# Fitting a minibinder to Pseudomonas single-stranded DNA-binding protein

One phenylalanine of the target, the single-stranded DNA-binding protein of Pseudomonas, met an 88-residue minibinder in two ways: it lay against the binder's second helix while its backbone paired with the binder's second strand. All structures and binding effects described here were computed, not measured.

Target sequence: MELKVEVEGIKKSGVSKSNTPYFILACYVVLPGVKHPQACDLFSDKALNPGTYDVPAAFSIKENRPHFELKLSEAKGSKIGQAA

Starting binder: SDVDKVTDKILDQNFKPFLKQVKKNEKFDGIEEEDARKQLRFVLKIHLSILKKENPKLFKKLFKNVKAEIVLKKDGSISITLIVDESQ

Modelled complex:
């Protein structure tokens, strides 16, 4: 499945102890069964440009064990007109 | 909401082990505790919102006895498996 994530920009950034950058992206996400986009902050090892992304999500139920993972590193899409 | 109640229950039970993973992660060990808590809470909320829609009977069992396996991956992804077990 895919979740629609709107990236507004970088809320925070920093450097790990291993001297690698990290980012906290200010986003809005539309959740199943929720009418309005939900504001959230997402960790990333990359700075994503502002825009709308389709983000793959793994959801499954096997033997009464629900599993979920949001794969932000596999996000696709950006509207060109938003960068101007 | 009932999603928020279950979210906070699982979060409270699992945050300390998750924070240890954050502090050991080479890319994200600089993240502040409050930001780590907000991230885990939101990923849990997504998971439970989908579960409530997809399997409401299983969702309701989470108010009883539930365990979670939460893994912070090297790329920052958070993988969550809920274990709804009525045995022992």
């Amino acid at each position: 499945m895919e979740l629609k994530v709107e990236v507004e920009g970088i809320k925070k950034s920093g450097v790990s102890k291993s001297n690698t950058p990290y980012f906290i992206l200010a986003c809005y996400v539309v959740l199943p069964g929720v009418k309005h986009p939900q504001a959230c902050d997402l960790f990333s090892d990359k700075a994503l440009n502002p825009g709308t992304y389709d983000v793959p999500a793994a959801f499954s139920i096997k033997e009464n064990r629900p599993h979920f993972e949001l794969k932000l590193s596999e996000a696709k899409g950006s509207k060109i007109g938003q960068a101007a | 909401s009932d999603v928020d109640k279950v979210t906070d229950k699982i979060l409270d039970q699992n945050f300390k082990p998750f924070l240890k993973q954050v502090k050991k992660n080479e890319k994200f060990d600089g993240i502040e505790e409050e930001d780590a808590r907000k991230q885990l809470r939101f990923v849990l909320k997504i998971h439970l919102s989908i579960l409530k829609k997809e399997n409401p009977k299983l969702f309701k069992k989470l108010f009883k006895n539930v365990k979670a396996e939460i893994v912070l991956k090297k790329d920052g992804s958070i993988s969550i498996t809920l274990i709804v077990d009525e045995s022992q």

That residue, target Phe68, shared a nonpolar surface with target Leu3, Leu31, Phe59 and Pro66. Nearby, a binder loop covered target Tyr22 and Phe43. Each mutant was built from and compared with the template, meaning the best design so far.

## The loop and the second helix

The first mutant had serine in place of Lys27, asparagine in place of Phe28, tyrosine in place of Asp29 and leucine in place of Glu54. On the target, Lys27 had paired with Asp45, Phe28 had covered Tyr22 and Phe43 through Asp45, Asp29 had touched Lys17, and Glu54 had met Phe59. The predicted effect on binding was unfavorable. The Asp45 salt bridge vanished and binder Asn28 found no lasting partner; either loss could have contributed.

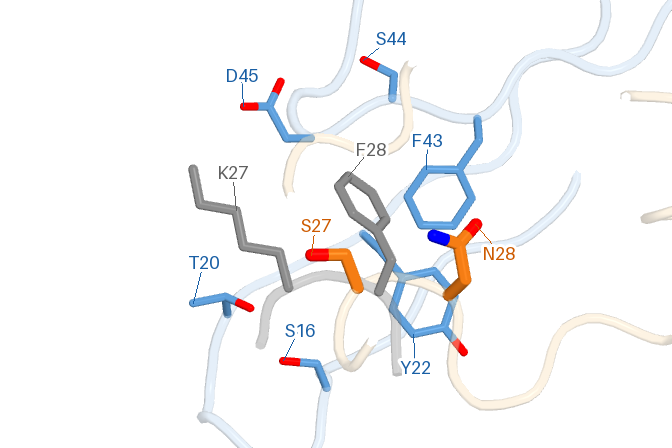
Serine in place of Lys27 and asparagine in place of Phe28, with old side chains gray, new ones orange, and target residues including Tyr22, Phe43 and Asp45 blue. These views use one predicted model apiece and draw its polar contacts as dashes; only those that persist from model to model count as bonds in the text.

Lysine in place of Leu51 came with valine in place of Ile78. The leucine had rested on target Phe59, Ile61 and Pro66, while the isoleucine only grazed target Phe68 through Leu70. This mutant was modelled as a compromised binder. The lysine hydrogen-bonded to the backbone of target Ser60 but kept only Pro66 of the three nonpolar partners, probably a poor exchange.

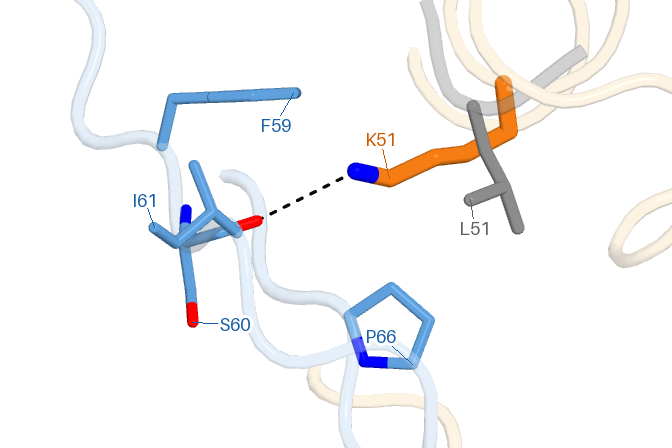
Lysine in place of Leu51, beside target Phe59, Ser60, Ile61 and Pro66.

Tryptophan in place of Ile50 enlarged a residue that had touched target Met1, Pro32, Phe59 and Phe68. It produced no net change in predicted binding. The rings kept those partners and added target Leu3 and Ala57, so there seemed to be room for bulk but no reward for it.

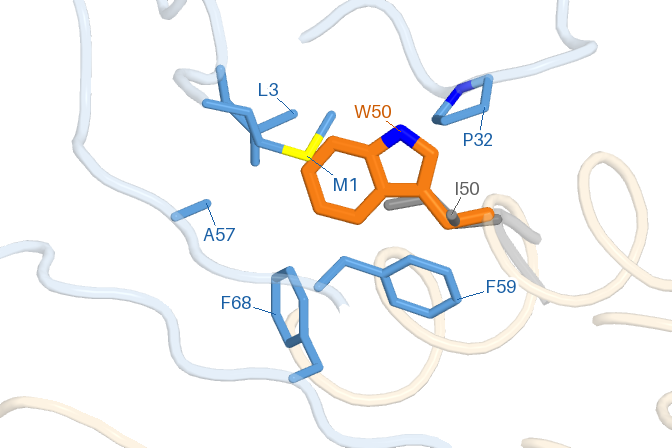
Tryptophan in place of Ile50, among target Met1, Leu3, Pro32, Ala57, Phe59 and Phe68.

## The second strand and its neighbors

Valine in place of Ile78, at the fringe of target Phe68 through Leu70, was next evaluated alone. The computed call was neutral. Contact stayed marginal, which pointed to the lysine at binder position 51 as the likely cause of the earlier pair's loss.

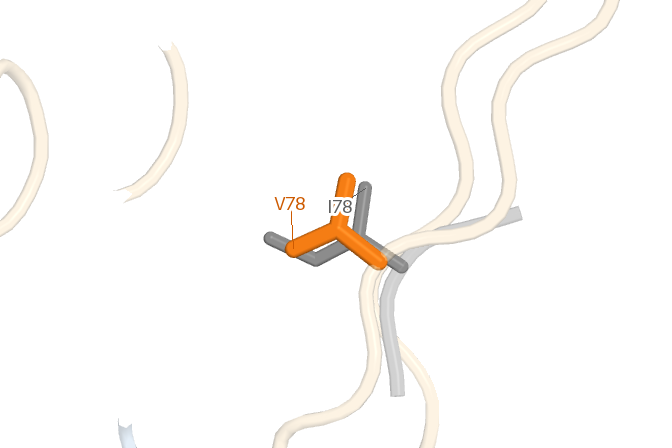
Valine in place of Ile78, with no target residue near enough to draw.

Another mutant combined isoleucine in place of Glu26, leucine in place of Val43, valine in place of Ile46 and phenylalanine in place of Leu82. The backbones of Glu26 and Leu82 had bonded to target Ser16 and Pro66, respectively; Val43 and Ile46 had shared target Phe68, with Ile46 also reaching target Leu3 and Leu31. In the prediction it behaved like the template. Both backbone bonds survived, the new leucine shifted to target Leu70, and the valine lost target Leu3, suggesting some freedom among nonpolar shapes.

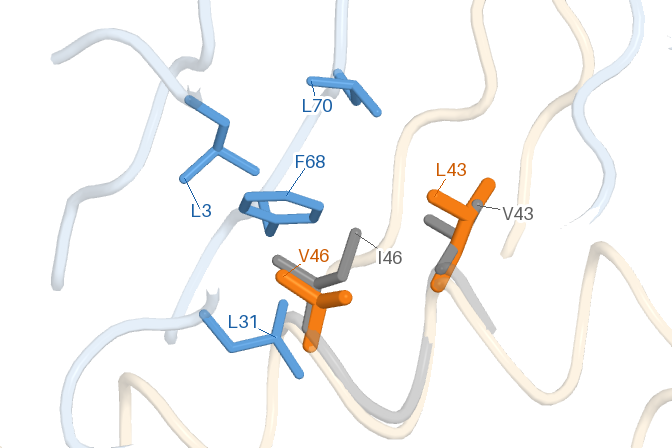
Valine in place of Ile46 and leucine in place of Val43, with target Leu3, Leu31, Phe68 and Leu70.

Proline in place of Glu32 and isoleucine in place of Lys45 accompanied glutamate in place of Asp75 and tyrosine in place of Ser77. The first two positions had hardly reached the target; Asp75 had hydrogen-bonded to target Ser73, and Ser77 had touched target Glu69. Together they left expected binding about unchanged. The tyrosine spread over target Glu69, Lys71 and Ser73, perhaps offsetting the aspartate's lost hydrogen bond.

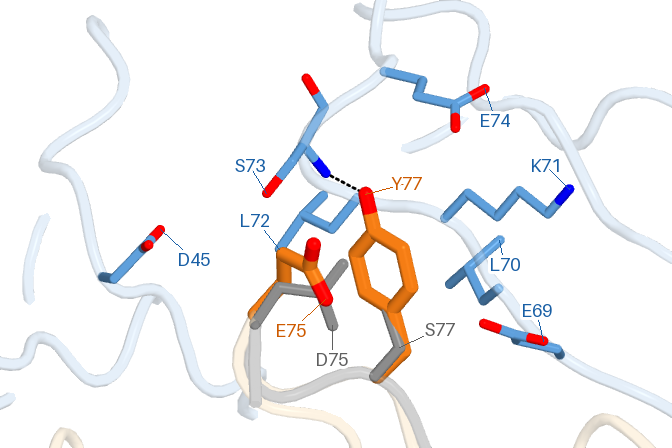
Tyrosine in place of Ser77 and glutamate in place of Asp75, near target Glu69, Lys71 and Ser73.

Methionine went in place of both Ile80, whose backbone had paired with target Phe68, and Val84, which had brushed target Asn64. The predicted effect was neutral. Binder Met80 added a backbone bond to target His67, and binder Met84 reached target Pro66. The strand pairing persisted, as suits a contact made by main-chain atoms.

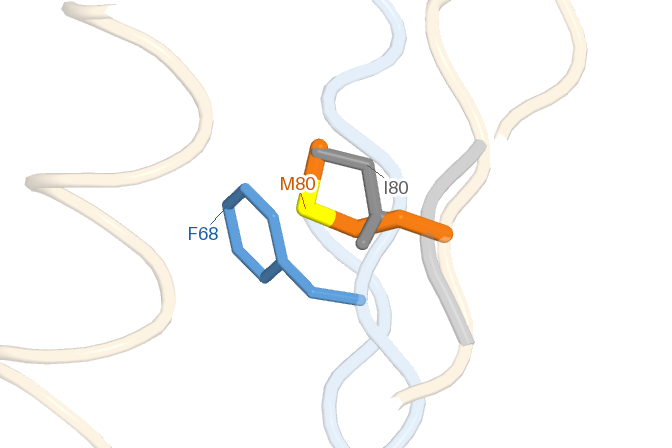
Methionine in place of Ile80, next to target Phe68.

## The helical face

Histidine in place of Gln39 altered a residue lying against target Leu42 and Phe43. The mutant was predicted to be an improved binder and became the template. The histidine kept both contacts and hydrogen-bonded to the backbone of target Phe43, while binder Lys38 gained a salt bridge to target Asp41 and binder Phe42 packed more widely. A ring able both to pack and to hydrogen-bond plausibly suited this mix of nonpolar side chains and available backbone.

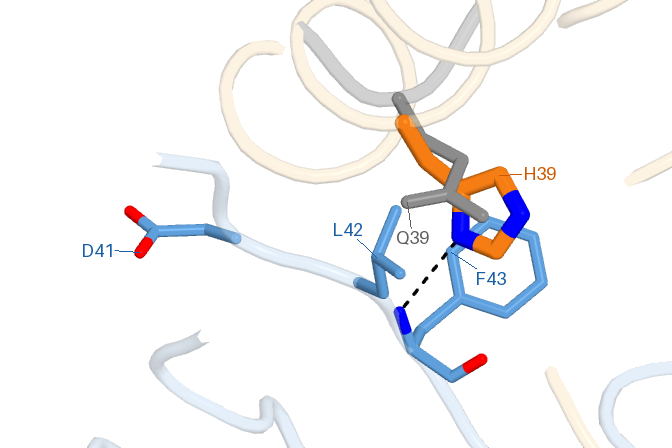
Histidine in place of Gln39, with target Asp41, Leu42 and Phe43.

This template received histidine in place of Asp29, valine in place of both Ile46 and Ile78, and alanine in place of Ile80. Asp29 had touched target Lys17, and Ile46 target Leu3, Leu31 and Phe68; the backbones of Ile78 and Ile80 had paired with target Leu70 and Phe68. The replacements produced no net change in computed binding. All those contacts remained, so the smaller side chains apparently sufficed.

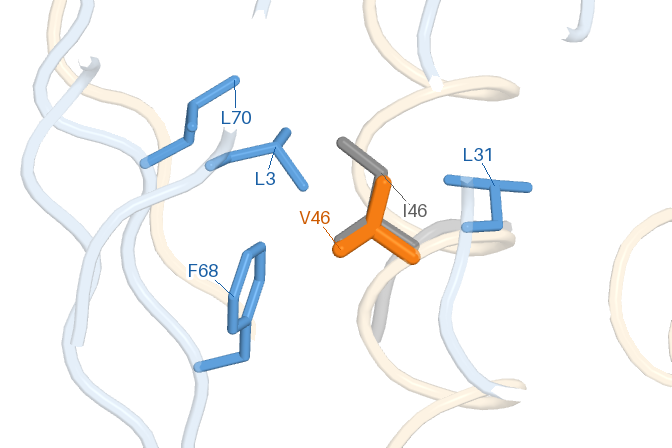
Valine in place of Ile46, facing target Leu3, Leu31, Phe68 and Leu70.

Methionine was evaluated in place of both Val43, which had touched target Phe68, and Leu58, which had touched target Ile61, Asn64 and Pro66. The prediction was favorable, and both were carried forward. Binder Met43 reached target Leu70, binder Met58 kept the leucine's partners, and binder His47 and Val84 gained hydrogen bonds to the target backbone. Flexible side chains may have let the interface settle. Neither could be credited alone, and a leucine had reached target Leu70 in an earlier, neutral mutant.

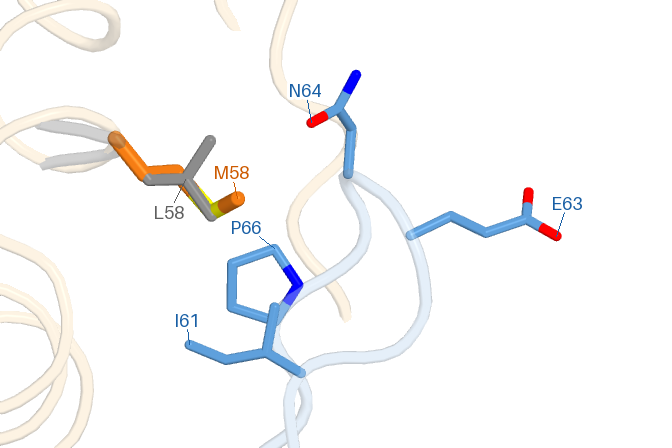
Methionine in place of Leu58, beside target Ile61, Glu63, Asn64 and Pro66.

Next came tyrosine in place of Lys27, threonine in place of both Ile31 and Phe42, and lysine in place of Asn55. On the target, Lys27 had paired with Asp45, Ile31 had touched Tyr22 and Phe43, Phe42 had spanned Val29, Leu31, Gln38, Cys40 and Leu42, and Asn55 had skimmed Ile61. The mutant was modelled as a severely compromised binder. Binder Thr42 retained only target Cys40, and the loop replacements gave up target Asp45 and Tyr22. Removing the broad ring probably mattered, although its share was not isolated.

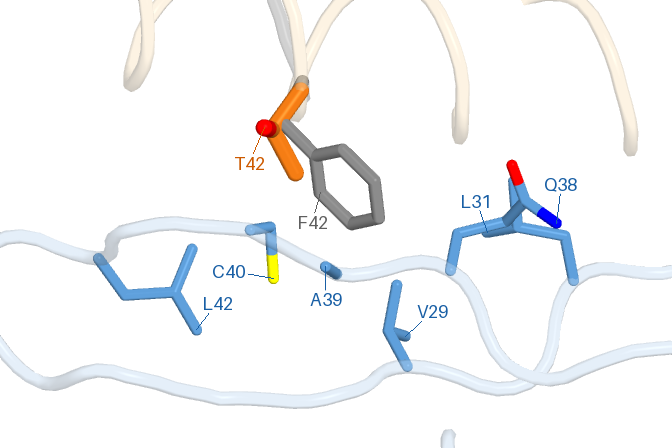
Threonine in place of Phe42, with target Val29, Leu31, Gln38, Cys40 and Leu42.

Methionine in place of His47 and glycine in place of Ile50 joined leucine in place of Gly76 and isoleucine in place of Leu82. His47 and Ile50 had both covered target Phe59 and Phe68, His47 and Leu82 had bonded to the backbone of target Pro66, and Gly76 had scarcely met target Phe43. The set produced a loss in predicted binding. The methionine lacked the histidine's hydrogen bond, and the glycine gave up most packing at its position. Since glycine also tends to destabilize helices, these two were the likelier causes.

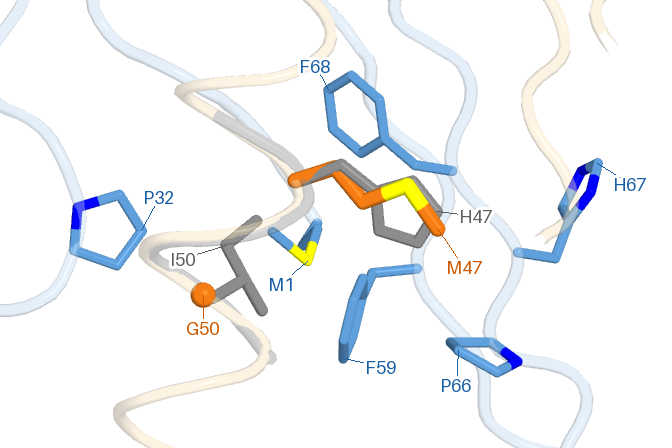
Methionine in place of His47 and glycine in place of Ile50, near target Pro32, Phe59, Pro66 and Phe68.

## The rim of the interface

Glycine in place of Lys16, which had no stable target partner, was paired with valine in place of the peripheral Ile78. The computed call was neutral. Neither position changed its contacts, consistent with their small part in the interface.

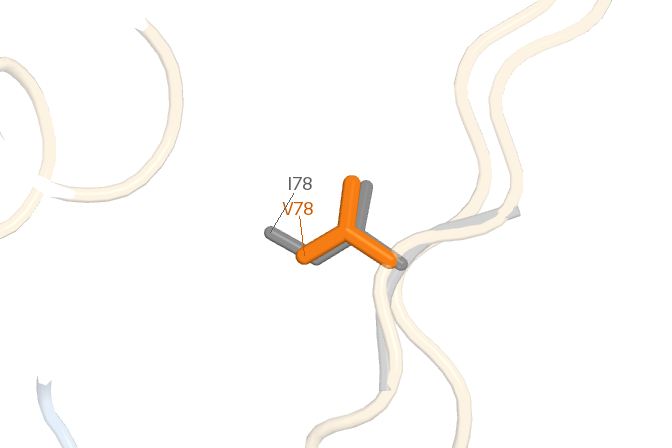
Valine in place of Ile78, with no target residue within drawing distance.

Valine in place of Ile31 shortened a side chain resting on target Tyr22 and Phe43. The mutant was predicted to bind about as well as the template. Valine still touched both rings, so the extra carbon seemed dispensable.

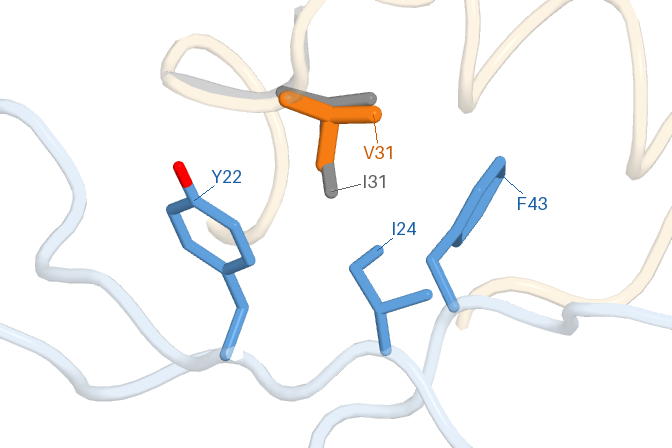
Valine in place of Ile31, beside target Tyr22, Ile24 and Phe43.

Lysine in place of Glu26 reversed the charge of a residue whose backbone had bonded to target Ser16. It brought no net change in modelled binding. The bond remained, presumably because it did not involve the binder's side chain.

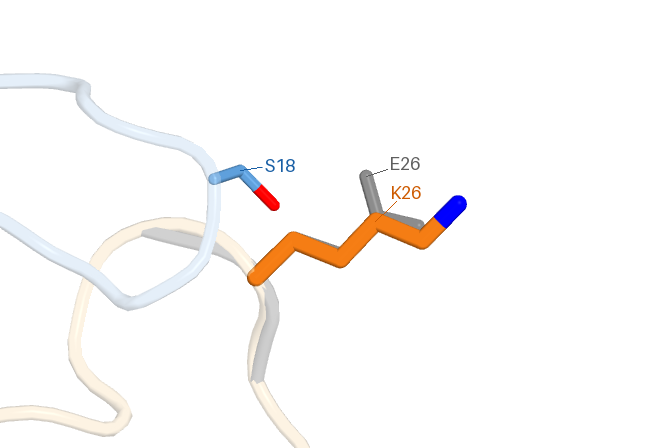
Lysine in place of Glu26, near target Ser18.

Lysine in place of Glu26 and valine in place of both Ile31 and Ile78 were then combined with methionine in place of Glu86. The first three positions had the contacts just described, and Glu86 had hydrogen-bonded to target Asn64. The predicted effect was favorable, and this mutant became the template. The methionine lay against target Asn64, while the other three kept their contacts. Because each of those had been neutral alone, the methionine was a plausible contributor, but small effects might also have added up.

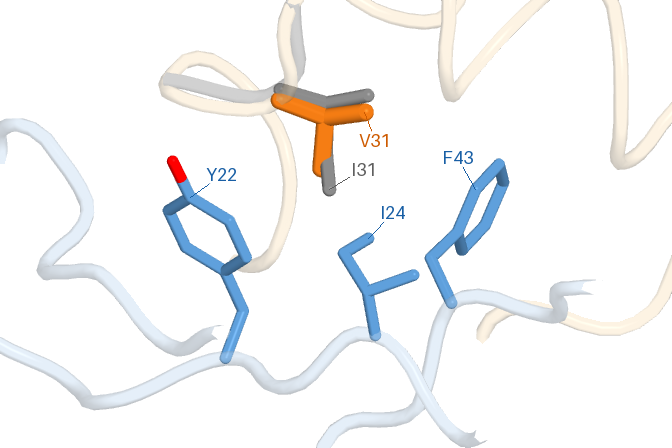
Valine in place of Ile31 in the combined mutant, with target Tyr22, Ile24 and Phe43.

## From the loop along the second helix

Leucine in place of Phe28 came with asparagine in place of Ile46. The phenylalanine had covered target Tyr22 and Phe43 through Asp45, and the isoleucine target Leu3, Leu31 and Phe68. In the prediction this was a weakened binder. The leucine held only target Phe43, and the asparagine lost target Leu3. Reduced coverage, a polar amide on a nonpolar surface, or both could have been responsible.

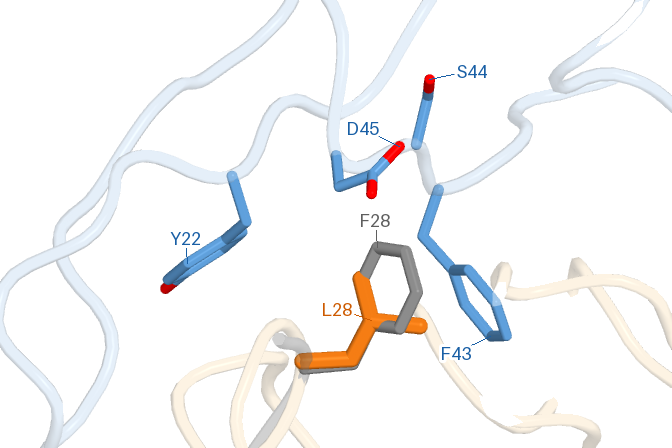
Leucine in place of Phe28, with target Tyr22, Phe43, Ser44 and Asp45.

Leucine in place of Lys52 changed a helix residue with no persistent target contact. It left expected binding about where it was. The leucine found no partner either, which probably explained the indifference.

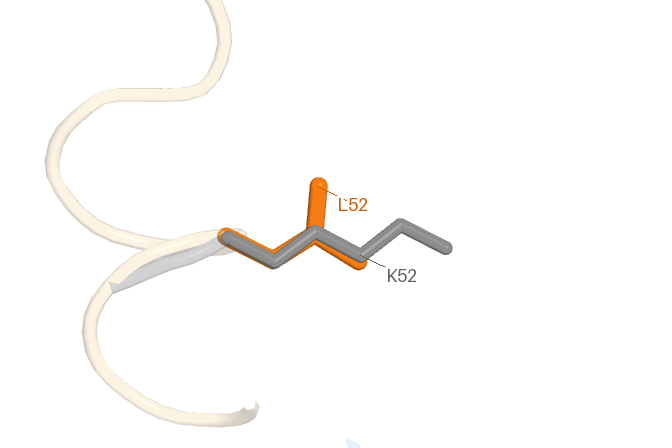
Leucine in place of Lys52, with no target residue close enough to show.

Valine in place of Gly30, glutamine in place of Ile46, asparagine in place of Leu51 and glutamate in place of Ile83 were evaluated together. On the target, the glycine's backbone had bonded to Tyr22, Ile46 had met Leu3, Leu31 and Phe68, Leu51 had met Phe59, Ile61 and Pro66, and Ile83 had grazed Asn64 and Arg65. The computed call was strongly unfavorable. The valine lost the backbone bond and the asparagine kept only target Pro66, while the glutamine held its nonpolar neighbors. Burying polar groups and disturbing the loop likely outweighed the glutamate's new salt bridge to target Arg65.

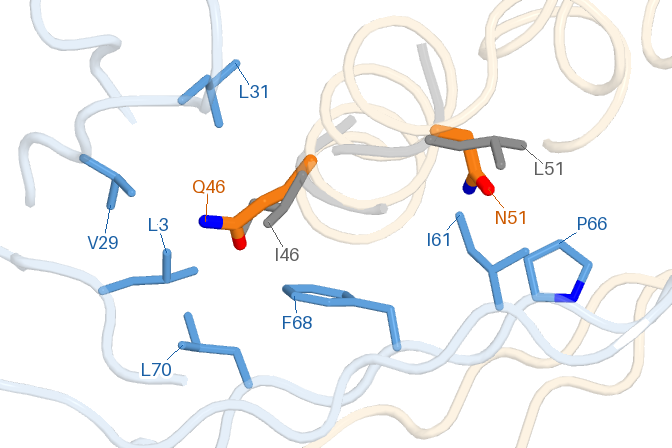
Glutamine in place of Ile46 and asparagine in place of Leu51, among target Leu3, Leu31, Ile61, Pro66 and Phe68.

## The whole interface

The best design carried Lys26, Val31, His39, Met43, Met58, Val78 and Met86. It was predicted to bind far better than the starting binder, and its interface was modelled with confidence.

Final binder: SDVDKVTDKILDQNFKPFLKQVKKNKKFDGVEEEDARKHLRFMLKIHLSILKKENPKMFKKLFKNVKAEIVLKKDGSVSITLIVDMSQ

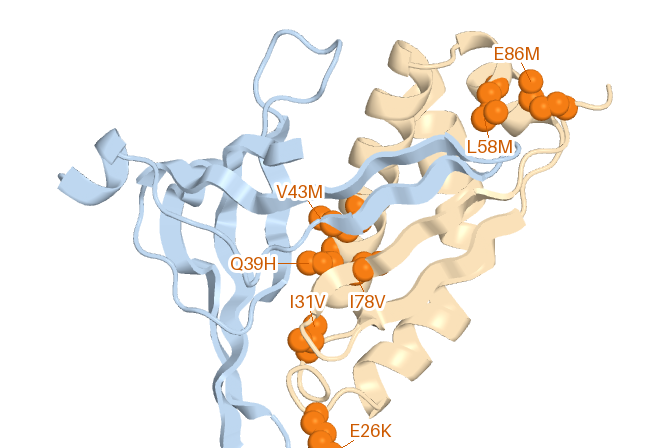
The final complex, with the target pale blue, the binder pale orange and side chains that differ from the start as orange spheres.

The predictions favored a binder that covered the target's nonpolar surface with Phe42, Ile46, Ile50 and Leu51, and its Tyr22 and Phe43 rings with Phe28 and an isoleucine or valine at position 31. Histidine at binder position 39, packing while bonding to the target backbone, gave the only gain traced to a single replacement; binder His47 made similar contacts. Methionines at binder positions 43 and 58 were favored as a pair, and methionine at 86 as part of a group. The second strand held on largely through its backbone and accepted varied side chains.

The predictions disfavored mutants with polar residues at binder positions 42, 46 or 51, glycine at 50, or no aromatic ring at 28, and those that broke the salt bridge from binder Lys27 to target Asp45, although each of these changes was seen only alongside others.